# Editing a minibinder against YcfA

Target, YcfA: MKSISGKEFAKILEQNGWQLLRINGSHHIYGKPNNPARISVPIHGNQALKPGLLRYFLKVANLTDNDL

Starting minibinder: DEGDEIIAILAFMETIITVFLPDEYEDEFDEAFDGSKEKILKMLRKFIQEAVKKNPEFAEVLKKNGLTPNTPFEELKNNKDIQKLIAAIAKNQ

A model of the two together, with the target as the first chain:
Amino acid sequence: MKSISGKEFAKILEQNGWQLLRINGSHHIYGKPNNPARISVPIHGNQALKPGLLRYFLKVANLTDNDL
Amino acid sequence: DEGDEIIAILAFMETIITVFLPDEYEDEFDEAFDGSKEKILKMLRKFIQEAVKKNPEFAEVLKKNGLTPNTPFEELKNNKDIQKLIAAIAKNQ
Repeated sequence: MKSISGKEFAKILEQNGWQLLRINGSHHIYGKPNNPARISVPIHGNQALKPGLLRYFLKVANLTDNDL
Repeated sequence: DEGDEIIAILAFMETIITVFLPDEYEDEFDEAFDGSKEKILKMLRKFIQEAVKKNPEFAEVLKKNGLTPNTPFEELKNNKDIQKLIAAIAKNQ
């Protein structure tokens, strides 16, 4: 699985219909219309997301490695 | 499978935090990804307890439905009144 930052993943979410709802400190909260799930992306410059967290986010967003 | 169940628990915890709790709980949530299922469920119970303390309307929904923070995850997740409350608050975010 590719290593990507929170900033990079946030762009991928936006490309896939997820919208930024608010920013809570370092966390950018994303939602998608007609979807109750929320994705809280930690954004710390260009720091890569933990692999486990990225895998979790992909599952919730119904995305795969091919979308990265 | 167990991976899908863990993801469902984590997604519910994230929903509880984003709907009912201050942003400081997001940092604690980030620590869940190194944890066992038992640790993750313990963390969910803590977050439900905090949500009850901070949100009278959530406390009332649990009370009305005979639910507590110790109620099994699937029963909490699948409760229609909890789902309805979450959806109503999420619409306004």

All structures and outcomes here are unverified predictions from a structural model, not measurements.

## The binder's first two helices

The first design carried p.Glu14Lys, a charge reversal in helix 1, and predicted binding weakened relative to the start. Neither version had a reliable placement on the target, so contacts could not explain the drop.

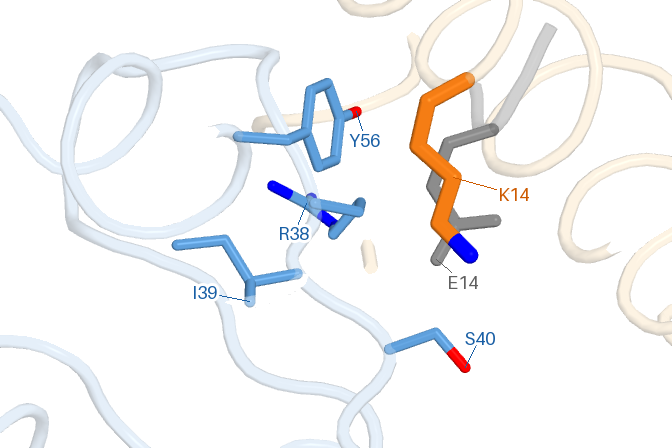
p.Glu14Lys near target Arg38, Ile39, Ser40 and Tyr56, with the old side chain gray, the new one orange and target residues blue. In every panel, a dashed line is a polar contact in that particular model; the description keeps to bonds found in a majority of the models.

A design with p.Leu10Val and p.Glu14Ile in helix 1 and p.Phe33Ile in helix 2 was predicted to perform on par with the start. These branched, nonpolar side chains left the binding geometry uncertain.

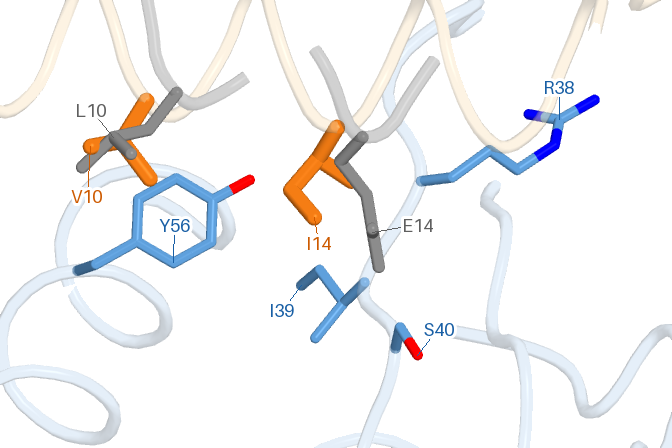
p.Glu14Ile and p.Leu10Val near target Arg38, Ile39, Ser40 and Tyr56.

Together, p.Glu14Arg and p.Asp30Ser, in helices 1 and 2, were computed to be unfavorable for binding. Both removed an acid, but with no dependable pose, the cause remained unclear.

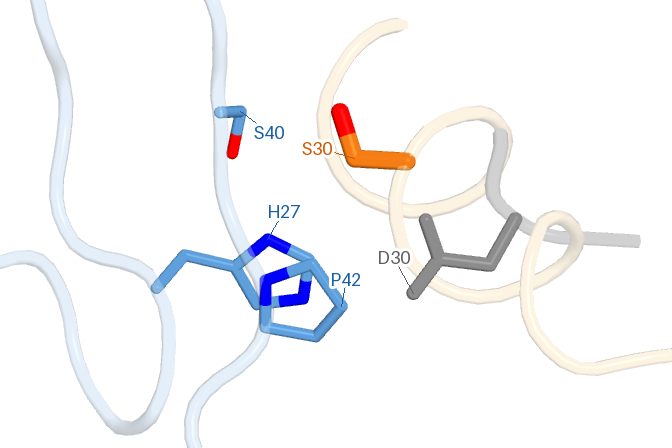
p.Asp30Ser near target His27, Ser40 and Pro42.

Carrying p.Ile7Val and p.Glu14Met in helix 1, the binder formed a modelled interaction that roughly matched the original. Its position was still unresolved, and the start remained the best design so far.

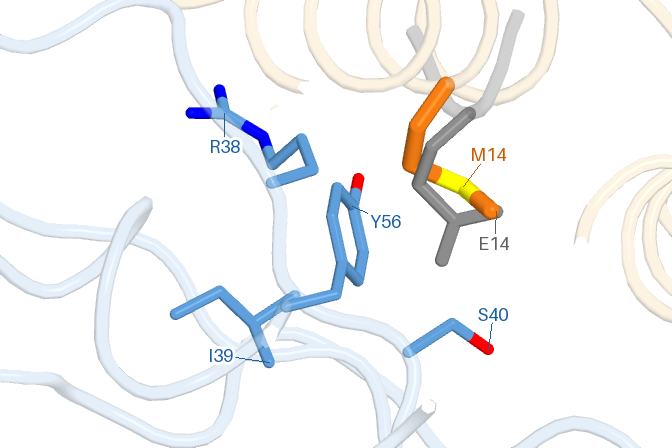
p.Glu14Met near target Arg38, Ile39, Ser40 and Tyr56.

It seemed that p.Glu26Leu, in helix 2, left predicted affinity far higher. The binder now had a well-defined pose, with Leu26 resting against His27, Ile29 and Ser40 on the target's strands. Burying glutamate means stripping water from a charge, whereas leucine is readily buried, which probably let the helix settle there. This became the best design so far.

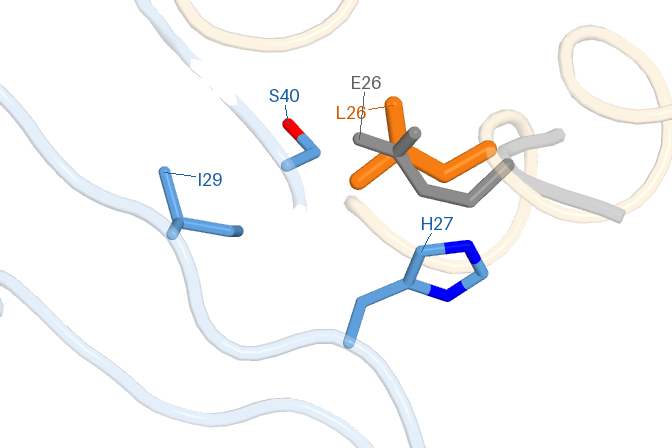
p.Glu26Leu beside target His27, Ile29 and Ser40.

## Helix 1 along the target surface

With p.Ile7Phe, predicted binding was essentially unchanged. Binder Ile7 had leaned on Tyr56 and Lys59 in a target helix, and the larger ring also reached Val60. Binder Asp4 gained a salt bridge to target Lys59, while the backbone of binder Ala11 lost its hydrogen bond to target Tyr56. These changes may have cancelled, and the edit was set aside.

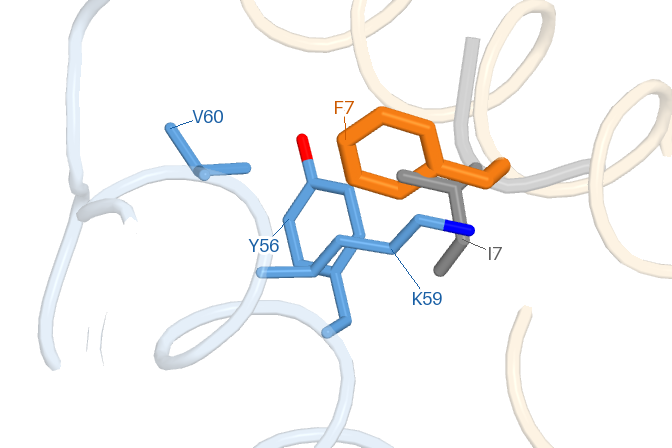
p.Ile7Phe beside target Tyr56, Lys59 and Val60.

Pairing p.Ile7Phe with p.Val19Phe gave a design predicted to outperform the best design so far. The changes around binder Phe7 recurred. Binder Val19 had made no lasting contact, but Phe19 lay against target Arg38, whose long, flat-ended side chain suits an aromatic ring. Binder Glu31 also gained a salt bridge to target Lys50, although binder Asp23 and Leu26 slipped off target Ile29.

Since p.Ile7Phe alone had been neutral, Phe19 probably supplied the gain, perhaps with help from Phe7. Both edits were carried forward.

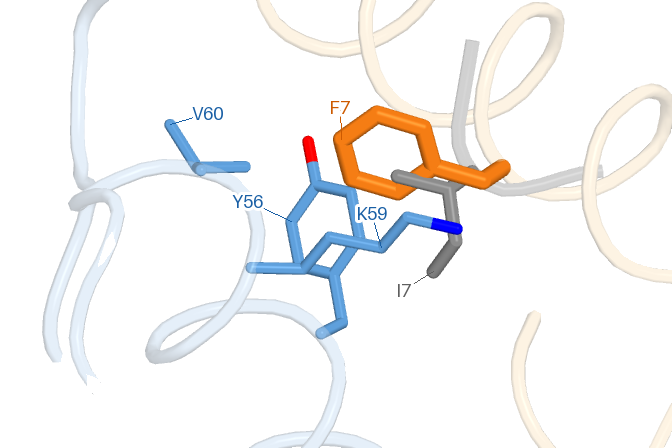
p.Ile7Phe, from the paired design, beside target Tyr56, Lys59 and Val60.

## The later helices and target Pro36

In helix 6, p.Ile86Arg was computed to be unfavorable for binding. Isoleucine had only grazed Pro36 in a target loop, while arginine packed against it, and binder Glu14 added packing with target Tyr56. The extra contact did not explain the decline, though a positive charge may be unwelcome near this generally basic surface.

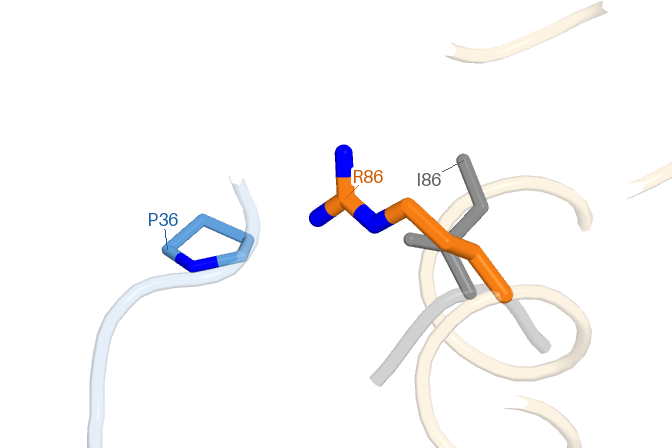
p.Ile86Arg beside target Pro36.

Carrying p.Glu75Lys in helix 5, the binder was expected to bind about as well as the best design so far. Neither side chain consistently touched the target, which probably made the charge reversal harmless. It was not kept.

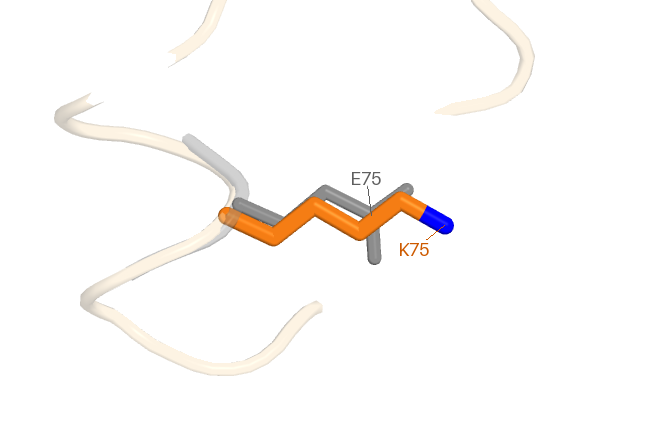
p.Glu75Lys, with no target residue close enough to be drawn.

In helix 6, p.Ala87Met appeared to leave predicted affinity where it was. Methionine reached target Pro36, where alanine had made no regular contact, and binder Asp23 returned to target Ile29. The added packing brought no clear benefit, and the edit was dropped.

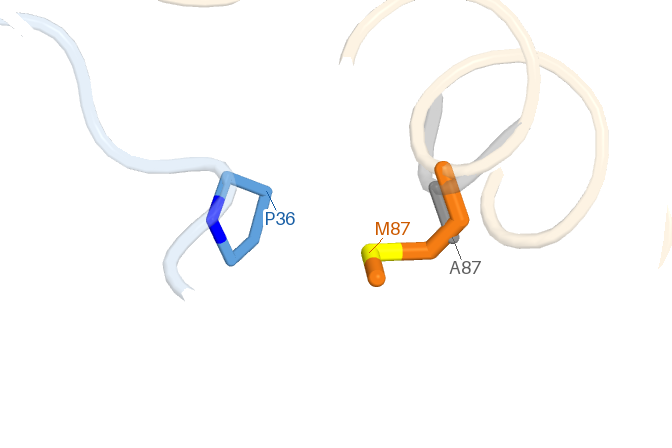
p.Ala87Met beside target Pro36.

## Around target Ser40, Tyr56 and Lys59

With p.Glu14His and p.Glu60Lys, predicted binding weakened sharply. Binder Glu14 had hydrogen-bonded to the backbone and side chain of target Ser40 and to target Tyr56, linking a strand and a helix. Histidine kept the Ser40 side-chain bond, bonded to the target's Arg38 backbone and packed along Arg38, Ile39 and Ser40, but lost the other two bonds. The backbone of binder Leu10 also lost its bond to target Tyr56.

Binder position 60, in helix 4, made no stable contact either way. The rearranged hydrogen bonds were thus the likelier cause, although the edits were not separated.

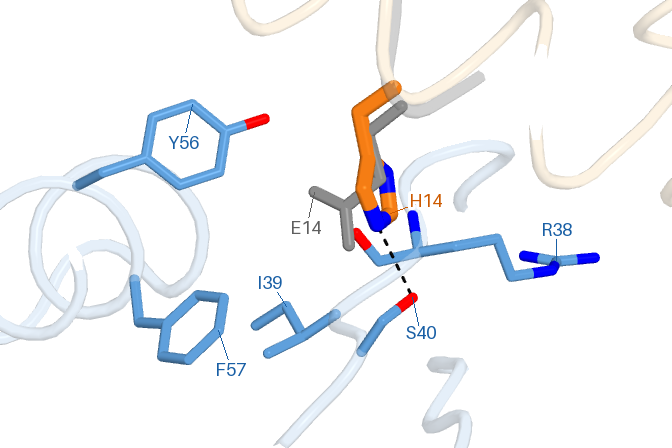
p.Glu14His among target Arg38, Ile39, Ser40, Tyr56 and Phe57.

A design combining p.Asp4Glu, p.Ser36Asp and p.Glu75Lys was predicted to perform better than the best design so far. In helix 1, the longer Glu4 preserved the salt bridge to target Lys59. Binder positions 36, in a loop, and 75 stayed clear of the target. Binder Asp23 and Leu26 regained target Ile29, Asp34 replaced Glu31 as the partner of target Lys50, and Asp30 stopped packing against target His27.

Helix 2 may have found a better seat, but no single edit could be credited, and p.Glu75Lys alone had been neutral. All three were carried forward.

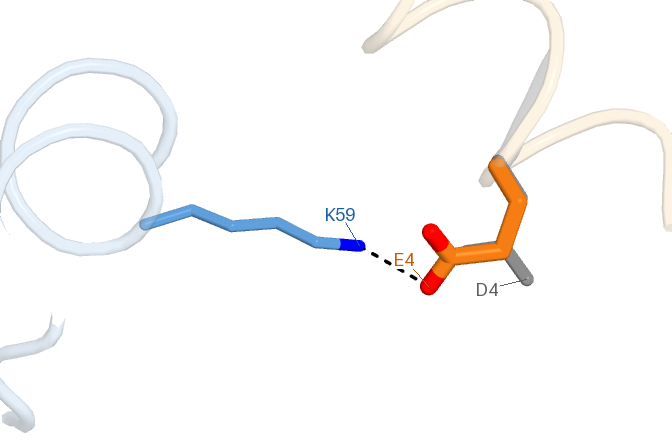
p.Asp4Glu beside target Lys59.

Carrying p.Phe7Ile, p.Glu14Met and p.Phe19Pro, the binder formed a far weaker modelled interaction, and its pose shifted. Ile7 fell short of target Val60. Met14 merely touched target Ser40, without glutamate's hydrogen bonds. Phe19 had covered target Pro36 and Arg38, whereas Pro19 only brushed target Arg22.

Binder Asp23 lost its salt bridge to target Arg22 and its contact with Ile29, and binder Thr18 left target Arg38. New hydrogen bonds from binder Ala11 and Thr15 did not compensate. Proline may also have distorted helix 1, but the blame could not be divided.

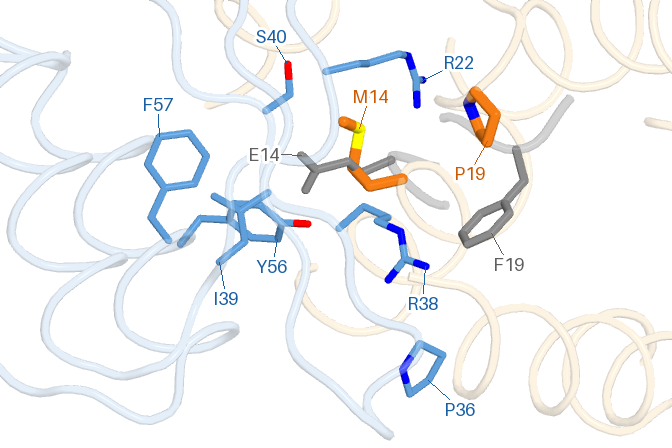
p.Glu14Met and p.Phe19Pro with target residues including Arg22, Pro36, Arg38, Ser40 and Tyr56.

On its own, p.Glu14Leu appeared to leave predicted affinity far lower. Leucine packed against target Tyr56, but its side chain could not hydrogen-bond to that residue or to Ser40. Binder Leu10 also lost hold of target Tyr56, while binder Ala11 and Asp23 gained packing on target Tyr56 and Arg22, respectively.

This single edit suggested that the site needed glutamate's hydrogen bonds more than extra nonpolar surface. Nonpolar replacements had presumably looked harmless earlier because there was no settled interface to damage.

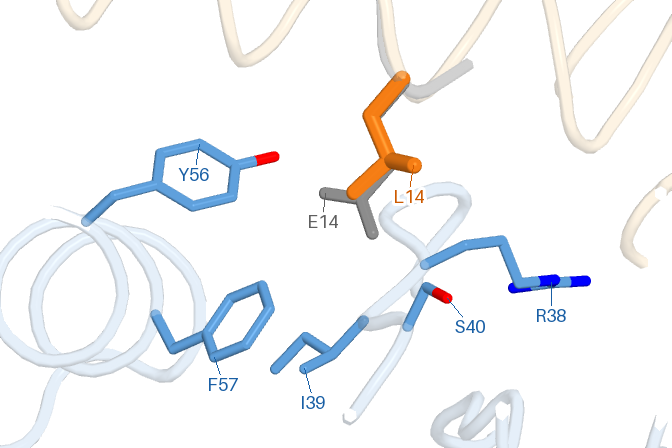
p.Glu14Leu among target Arg38, Ile39, Ser40, Tyr56 and Phe57.

With p.Glu4Gln, p.Glu14Arg and p.Phe33Trp, predicted binding fell steeply, and the binder no longer had a reliable pose. Glutamine removed the charge that paired with target Lys59, arginine reversed the charge facing target Ser40 and Tyr56, and tryptophan enlarged a ring that had nestled against target Gly52, Leu53 and Tyr56. Any of these could have contributed.

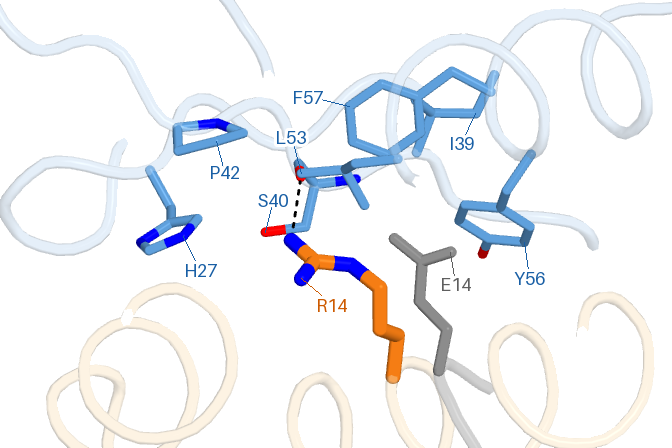
p.Glu14Arg with target residues including His27, Ser40, Leu53 and Tyr56.

The design with p.Leu10Tyr and p.Glu31Asp was predicted to perform far worse than the best design so far. Like leucine, Tyr10 packed against target Tyr56 and bonded to it through the backbone. Asp31 formed a salt bridge with target Lys50, which Glu31 had scarcely reached, but binder Asp34 lost its own. Binder Leu26 left target Ile29, while binder Asp30 gained packing on target His27 and Pro42, and binder Glu14 on target Tyr56. These exchanges did not readily explain so large a loss.

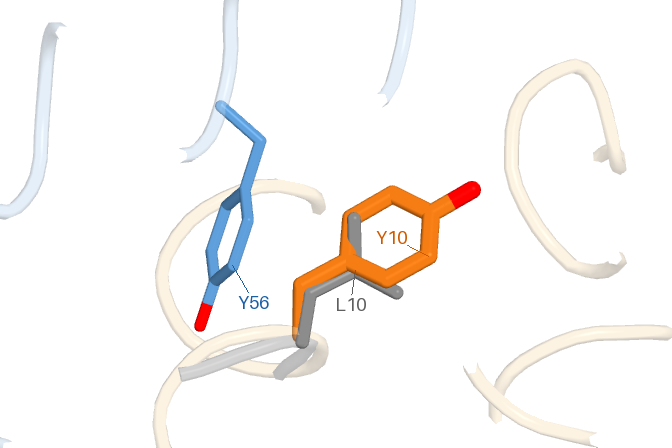
p.Leu10Tyr beside target Tyr56.

In helix 1, p.Ala11Met was computed to be neutral for binding. Alanine had skimmed target Tyr56, and methionine only skimmed target Ala37, Tyr56 and Val60. There seemed to be room for the longer side chain but little for it to grip, and it was not kept.

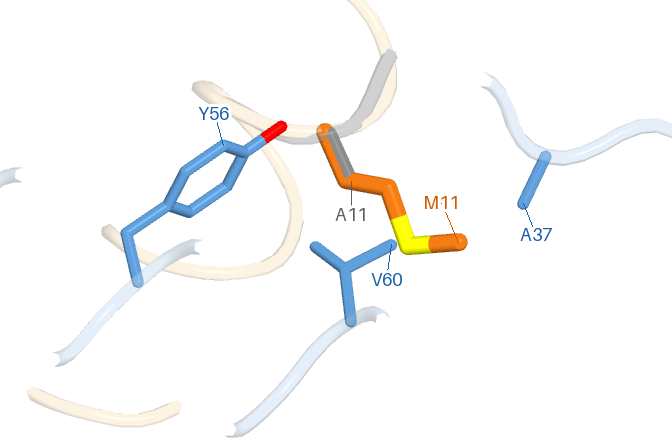
p.Ala11Met near target Ala37, Tyr56 and Val60.

## The interface as a whole

The best design overall carried p.Asp4Glu, p.Ile7Phe, p.Val19Phe, p.Glu26Leu, p.Ser36Asp and p.Glu75Lys. It had a confidently modelled interface and was predicted to bind far better than the start.

Its sequence: DEGEEIFAILAFMETIITFFLPDEYLDEFDEAFDGDKEKILKMLRKFIQEAVKKNPEFAEVLKKNGLTPNTPFEKLKNNKDIQKLIAAIAKNQ

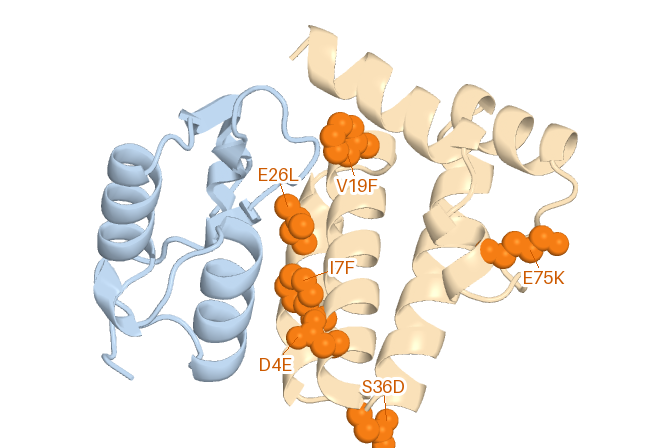
The final complex, with the target pale blue, the binder pale orange and side chains that differ from the start as orange spheres.

The predictions favored a binder that laid helices 1 and 2 across YcfA's strands and neighboring helix. The clearest preferences were leucine at binder position 26, against target His27, Ile29 and Ser40, and glutamate at 14, bonding to target Ser40 and Tyr56. An aromatic ring at 19, over target Pro36 and Arg38, also appeared helpful.

Binder Phe7, Leu10, Phe29 and Phe33 gave target Tyr56 a nonpolar surround. Acids at binder positions 4, 23 and 34 paired with target Lys59, Arg22 and Lys50, respectively, and binder Asp30 hydrogen-bonded to target His27, though none of these acids was tested alone.

The predictions argued against replacing binder Glu14, restoring glutamate at 26 or placing arginine at 86. Proline at 19, tryptophan at 33 and tyrosine at 10 were suspect, but only as parts of combined edits. Methionine at 11 or 87 added contact without a predicted gain.